Mutating a nanobody against a Trm112 family protein

The target is a Trm112 family protein from a Poribacteria bacterium: MPIKEDLLQILCCPITKIPVRMLEPAELEQVNHQIATTKVANVGGEIVERPLDEGLITENDQTIYRVTANIPNMIPDEGIPVVTDLLSLTNS

The starting nanobody, numbered sequentially like the target, is: QVQLVESGGSLVQPGGSLRLSCAASGRTSSIYAIGWFRQAPGKEREFVAAISWRGGATNYADSAKGRFTLSRDNTKNTVYLQMNSLKPDDTAVYYCAASLTIFLTSREEEYDYWGQGTQVTVSS

Folding the sequences together gives this model.
Amino acid sequence: MPIKEDLLQILCCPITKIPVRMLEPAELEQVNHQIATTKVANVGGEIVERPLDEGLITENDQTIYRVTANIPNMIPDEGIPVVTDLLSLTNS
Amino acid sequence: QVQLVESGGSLVQPGGSLRLSCAASGRTSSIYAIGWFRQAPGKEREFVAAISWRGGATNYADSAKGRFTLSRDNTKNTVYLQMNSLKPDDTAVYYCAASLTIFLTSREEEYDYWGQGTQVTVSS
Repeated sequence: MPIKEDLLQILCCPITKIPVRMLEPAELEQVNHQIATTKVANVGGEIVERPLDEGLITENDQTIYRVTANIPNMIPDEGIPVVTDLLSLTNS
Repeated sequence: QVQLVESGGSLVQPGGSLRLSCAASGRTSSIYAIGWFRQAPGKEREFVAAISWRGGATNYADSAKGRFTLSRDNTKNTVYLQMNSLKPDDTAVYYCAASLTIFLTSREEEYDYWGQGTQVTVSS
């Protein structure tokens, strides 16, 4: 379920202050597929182990934030960066 | 289905510049990222750079940082790779590729559609 539109209009990246939007259903599905099939690290360096219920992405496409039970998790270290060179565990 | 056509490959002298284009057609609404890869003779294909389809995010390989710039024209379904300060080591066939995931990854396996390649040769 999407976050209420009024809240969405004031949410921004806690680091850059760039506004966020909801991931579209197809985007969310692809993010969760990647989480399930590869090693996706958050900004803090921890591997994301659970799928997202919903997600927010910064308008500049840089960082994804988890939403659980309609509550955005806007913790900087738990952001999921869009830029990922290779999975660190499979890089040779 | 998505079709990608690269263009702009040429022979240029060291220190020169070249702009590659990747034109997408077909069902482009499914594309979330465009990547560029290159393959020199006798080497494995390597990641060069990727840009989000919306144009807001980029990922550059170390060999490209500071010299290559990605941009996108939303009205033309086309991504451009501007290559400056070209070196003989940049000689390769350059491929564009489209990804159905929003991640800007260097992993070839995450790119579902590939162009035919365009030859870039840097030599005097």

Every structure and binding outcome here is an in silico prediction from a model of the interface, not a measurement.

Q: What do R54K in the nanobody's CDR2 loop and T101V in its CDR3 loop do?

A: The mutant is a poorer predicted binder than the starting design. R54 forms salt bridges with the target's E59 and D61, despite lying against the like-charged R21, whereas K54 only grazes D61. Arginine's broad charged tip probably spans the two acids better. V101 gains contact with target Q34, but the mutations are not kept.

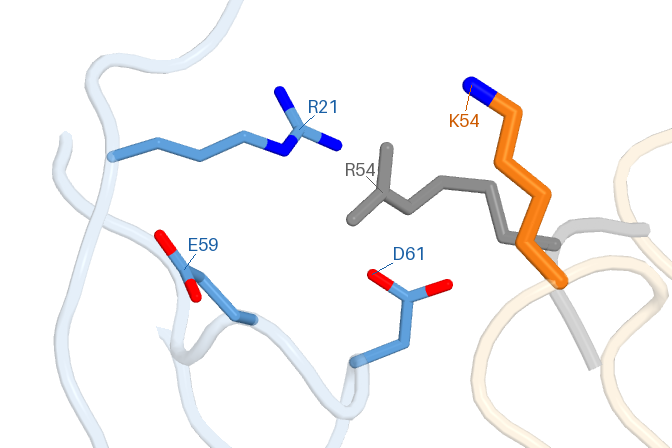
R54K near target R21, E59 and D61, with the old side chain gray, the new one orange and target residues blue. In every panel, a dashed line is a polar contact in that particular model; the text goes by what most predictions agree on, which may be fewer bonds.

Q: How does the starting design fare with Y32W in CDR1 and F103Y and S106E in CDR3?

A: Predicted binding is sharply reduced, and the mutant cannot be placed reliably on the target. Originally, Y32 rests against target E27, while F103 nestles among target V31, Q34, V40, I80, V82 and T84. A hydroxyl may be unwelcome in that largely hydrophobic pocket, though the other mutations could also be responsible.

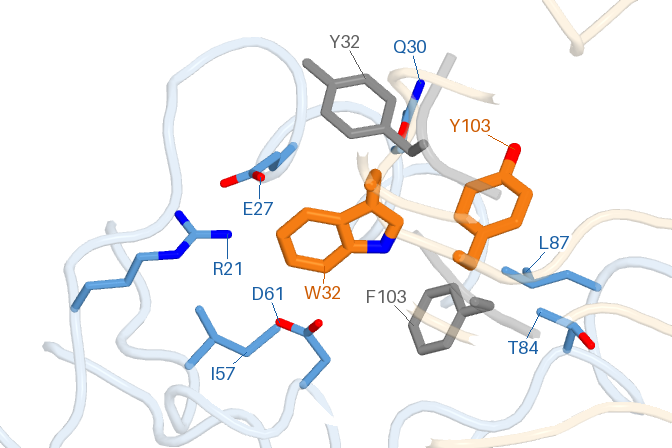
F103Y and Y32W, with target residues including E27, Q30, I57 and T84.

Q: What about I102L and S106N, both in CDR3?

A: This mutant underperforms the starting design in silico. I102 touches the target's helical E27 and strand residue I57, but leucine keeps only E27. N106 gains a hydrogen bond to target D85, which serine only brushed, so the lost hydrophobic contact is the likelier cost.

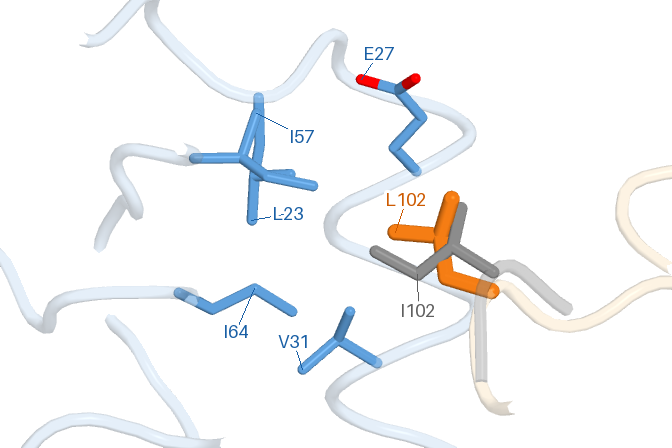
I102L among target L23, E27, V31, I57 and I64.

Q: What happens with T58L in CDR2 and T101D and L104V in CDR3?

A: The modelled interaction gets stronger, and this becomes the best design so far. D101 accepts a hydrogen bond from target Q34, which threonine hardly reached. V104 keeps the backbone pairing and side-chain contact with target V82 but gives up leucine's contacts with V83 and T84. Residue 58 remains marginal, near target V83.

Nearby, the backbones of binder L100 and I102 gain hydrogen bonds to target Q30, and binder T105 gains one to the backbone of target T84. CDR3 seems to settle more closely, though no single mutation can take the credit. All three carry forward.

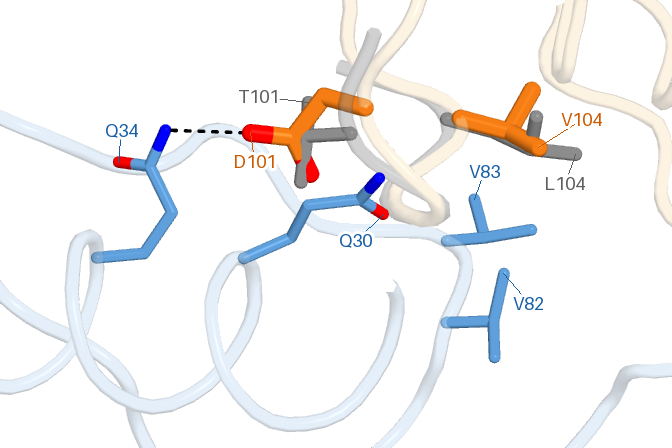
L104V and T101D with target Q30, Q34, V82 and V83.

Q: Starting from that design, what follows from G56S in CDR2 with D101N and I102M in CDR3?

A: The mutant is a much poorer predicted binder. S56 still bonds to the backbone of target N60 but loses glycine's backbone hydrogen bond to Q62. N101 keeps the bond to target Q34. M102 reaches target L23, V31 and I64 while giving up I57 and the backbone bond to Q30. The lost backbone bonds may matter, but the contacts do not readily explain so large a drop.

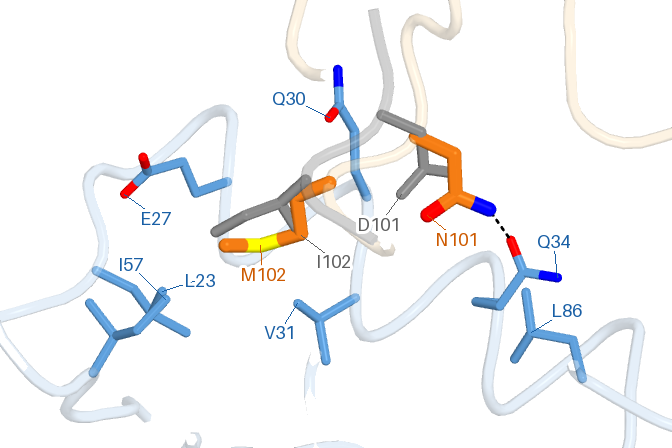
I102M and D101N, with target residues including L23, E27, Q30, V31, Q34 and I57.

Q: How do G55P in CDR2 and I102V and S106R in CDR3 compare with the best design so far?

A: They are predicted to weaken binding greatly, leaving no dependable model of the complex. Proline could strain the loop beside target N60 and D61, valine shortens the side chain that reached target I57, and arginine replaces a small hydrogen-bond partner of target D85. Their effects cannot be separated.

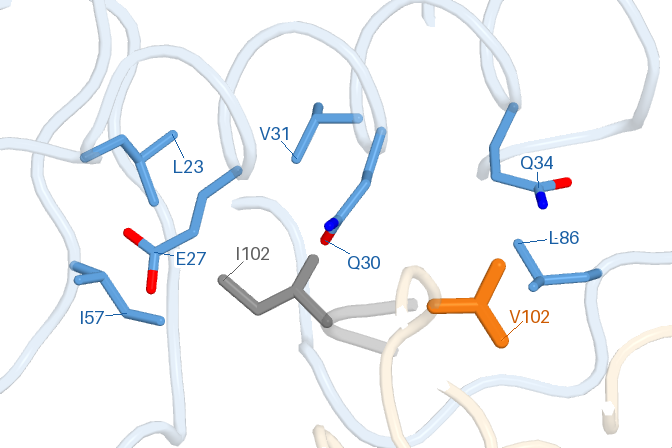
I102V overlaid on the earlier design's pose, with target residues including E27, Q30, V31 and I57.

Q: What does I102L do when paired with R107N, also in CDR3?

A: Predicted binding is reduced. L102 keeps target E27 and the backbone bond to Q30, but trades I57 for V31. N107 hydrogen-bonds to the backbone of target L86 instead of lying against that residue as arginine does. Both leucine mutants lose I57, suggesting that isoleucine's shape suits this spot.

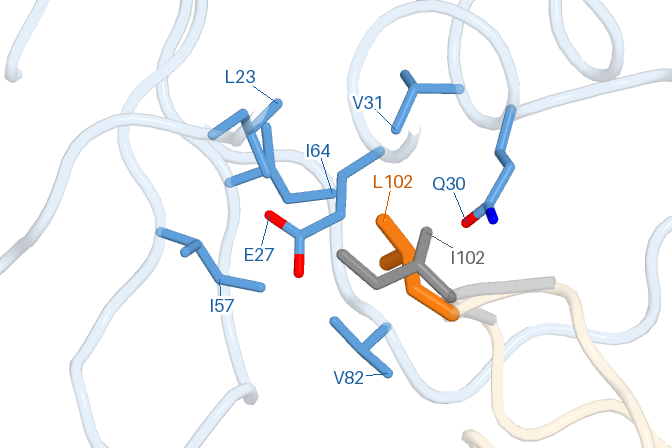
I102L, with target residues including E27, Q30, V31 and I57.

Q: What is the effect of G55R in CDR2 with R107Q in CDR3?

A: The modelled interaction gets weaker. R55 adds a hydrogen bond to the backbone of target E59 and leans on N60 and D61, while Q107 preserves contact with target L86. However, binder G56 loses its backbone bond to target Q62. A side chain at 55 may shift the loop at a cost that its new contacts do not repay.

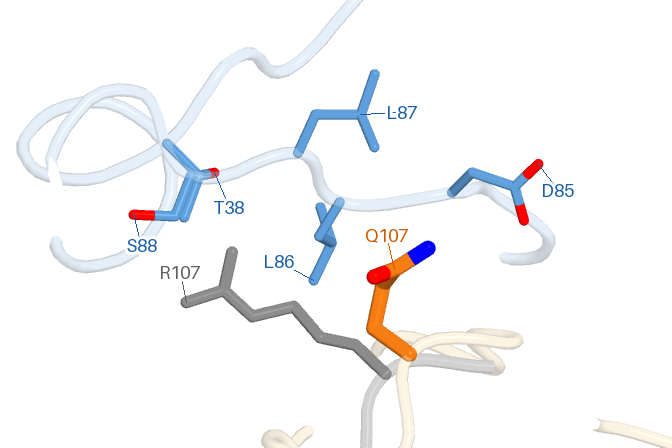
R107Q with target T38, D85, L86, L87 and S88.

Q: And G55N in CDR2, combined with D101N and S106E in CDR3?

A: In silico, the mutant falls far below the best design so far, and its placement is uncertain. E106 would put a negative charge beside target D85, where serine makes a hydrogen bond, and N55 may restrict a flexible turn. Asparagine at 101 kept its bond to target Q34 earlier, making it a less obvious suspect.

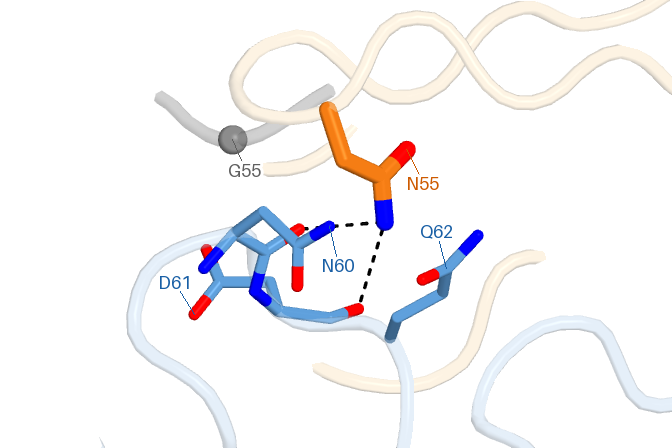
G55N beside target N60, D61 and Q62.

Q: What comes of Y32H in CDR1 and F103E in CDR3?

A: Predicted binding drops steeply, with no trustworthy arrangement of the two proteins. In the best design so far, F103 sits among target V31, Q34, I80, V82, T84 and L86. Burying a charge there would probably be costly. Histidine also offers target E27 a smaller ring than tyrosine does.

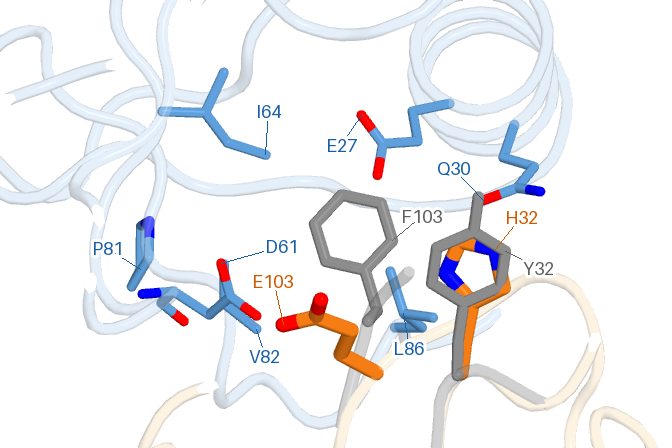
F103E and Y32H overlaid on the earlier design's pose, with target residues including E27, Q30, V82 and L86.

Q: How does a mutant with A57V in CDR2 and T105S and S106E in CDR3 perform?

A: It underperforms in silico. V57 gains a backbone bond to target Q62 as binder G56 loses its own. S105 gives up threonine's bond to the target T84 backbone and its contact with L86. E106 finds no lasting partner, perhaps repelled by target D85, and binder E110 loses target Q34 and L86. Gains in CDR2 apparently fail to offset a looser CDR3.

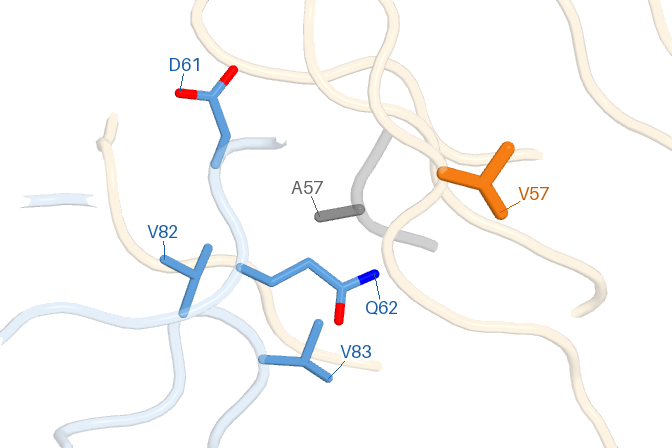
A57V with target D61, Q62, V82 and V83.

Q: What do D101S and V104W do in CDR3?

A: Together they are predicted to weaken binding. S101 lacks aspartate's hydrogen bond to target Q34. W104 keeps the backbone pairing with target V82, but its ring lies against V83 instead, and binder T105 loses target T84 and L86. Despite some new contacts elsewhere, the bulky ring may displace its neighbor.

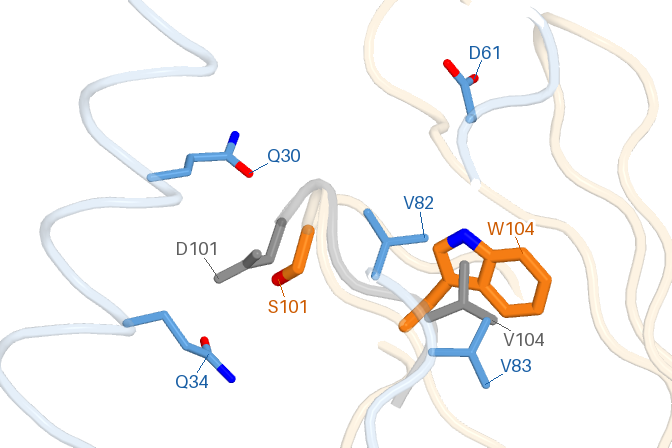
V104W and D101S with target Q30, Q34, D61, V82 and V83.

Q: What happens with G55T in CDR2 and V104T and E110F in CDR3?

A: The result is a far poorer predicted binder, with no reliable docking position. T104 would bring a hydroxyl to the contact with hydrophobic target V82, F110 cannot reproduce glutamate's hydrogen bond to target Q34, and T55 replaces a flexible glycine. Any of these might contribute.

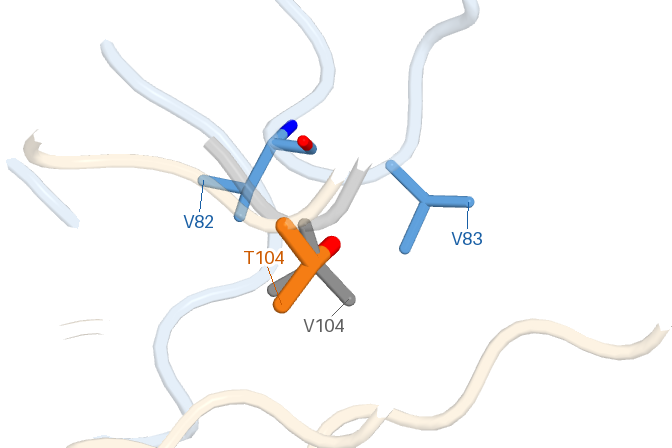
V104T overlaid on the earlier design's pose, beside target V82 and V83.

Q: How about F103N and R107G in CDR3?

A: The modelled interaction gets much weaker, and the complex is too uncertain to read contacts from. Small, polar asparagine would likely leave F103's pocket underfilled, while glycine removes the side chain that lies along target L86.

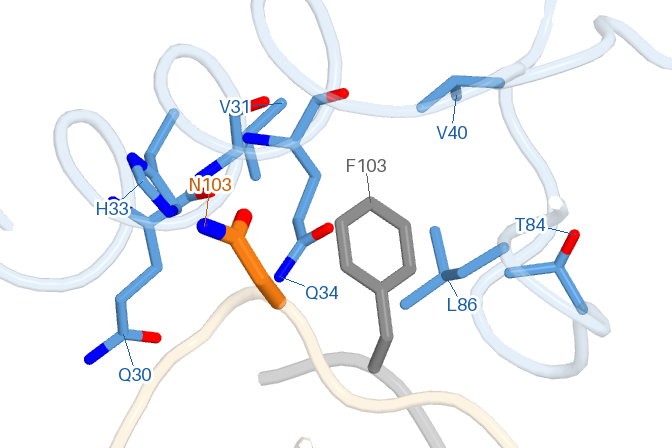
F103N overlaid on the earlier design's pose, with target residues including V31, Q34, V40, T84 and L86.

Q: What follows from L58H in CDR2 and L100Q in CDR3?

A: Predicted binding is improved, and both mutations carry forward into a new best design so far. H58 only skims target V83, and Q100 makes the same backbone bond to target Q30 as leucine. Binder A57 gains contact with target D61, and binder I102 with Q30. The mutated residues' own contacts do not explain the gain; polar side chains may simply suit these peripheral positions.

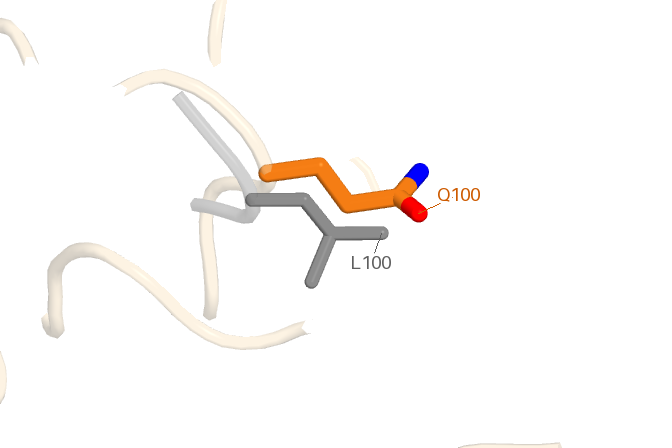
L100Q, with no target residue close enough to be drawn.

Q: On that design, what do G56S in CDR2 and F103V in CDR3 do?

A: They are predicted to weaken binding severely, and no convincing complex emerges. G56 makes backbone hydrogen bonds to target D61 and Q62, which serine could disturb. Valine is hydrophobic but probably too short to fill the space that F103 occupies.

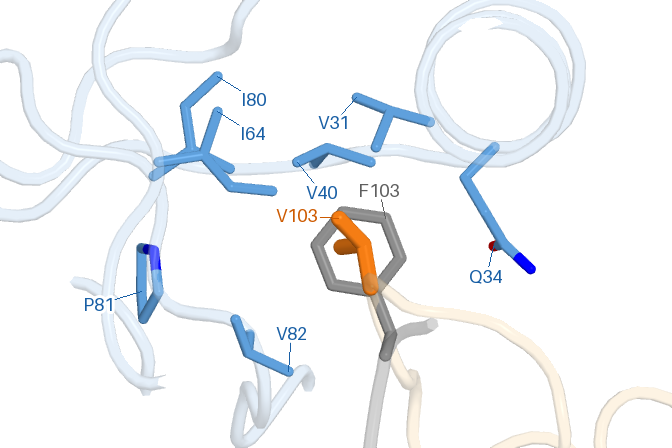
F103V, with target residues including V31, Q34, V40, I80 and V82.

The best design overall differs from the start by T58H, L100Q, T101D and L104V. It is a far better predicted binder, though its interface is modelled with only moderate confidence: QVQLVESGGSLVQPGGSLRLSCAASGRTSSIYAIGWFRQAPGKEREFVAAISWRGGAHNYADSAKGRFTLSRDNTKNTVYLQMNSLKPDDTAVYYCAASQDIFVTSREEEYDYWGQGTQVTVSS

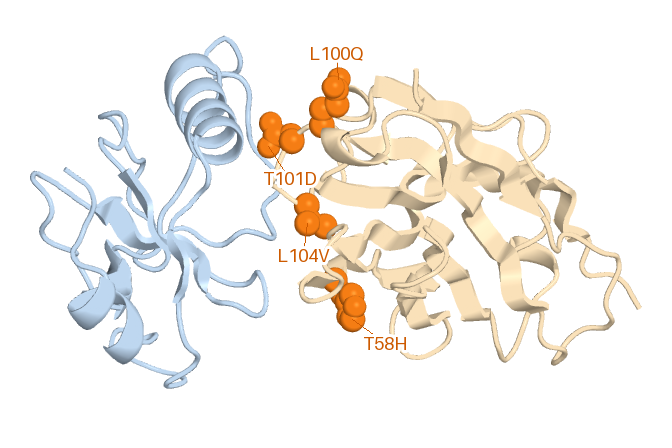
The whole final complex, with the target pale blue, the binder pale orange and side chains that differ from the start as orange spheres.

For this target, the predictions favor a CDR3 anchored by F103 in the hydrophobic pocket around target V31, I80, V82 and L86. Beside it, they favor isoleucine at 102 reaching target I57, and a compact hydrophobic residue at 104 whose backbone pairs with target V82. Binder D101 and E110 accept hydrogen bonds from target Q34, S106 bonds to target D85, and T105 and R107 cover target L86. In CDR2, the favored arrangement has R54 bridging target E59 and D61, with glycines at 55 and 56. Y32 in CDR1 rests against target E27 and Q30, and polar residues appear welcome at binder positions 58 and 100.

The predictions disfavor replacing F103, adding side chains at 55 or 56, putting a bulky ring at 104, or placing an acid at 106 beside target D85. Every mutant changes several residues at once, so these preferences are inferences, firmest where the same pattern recurs.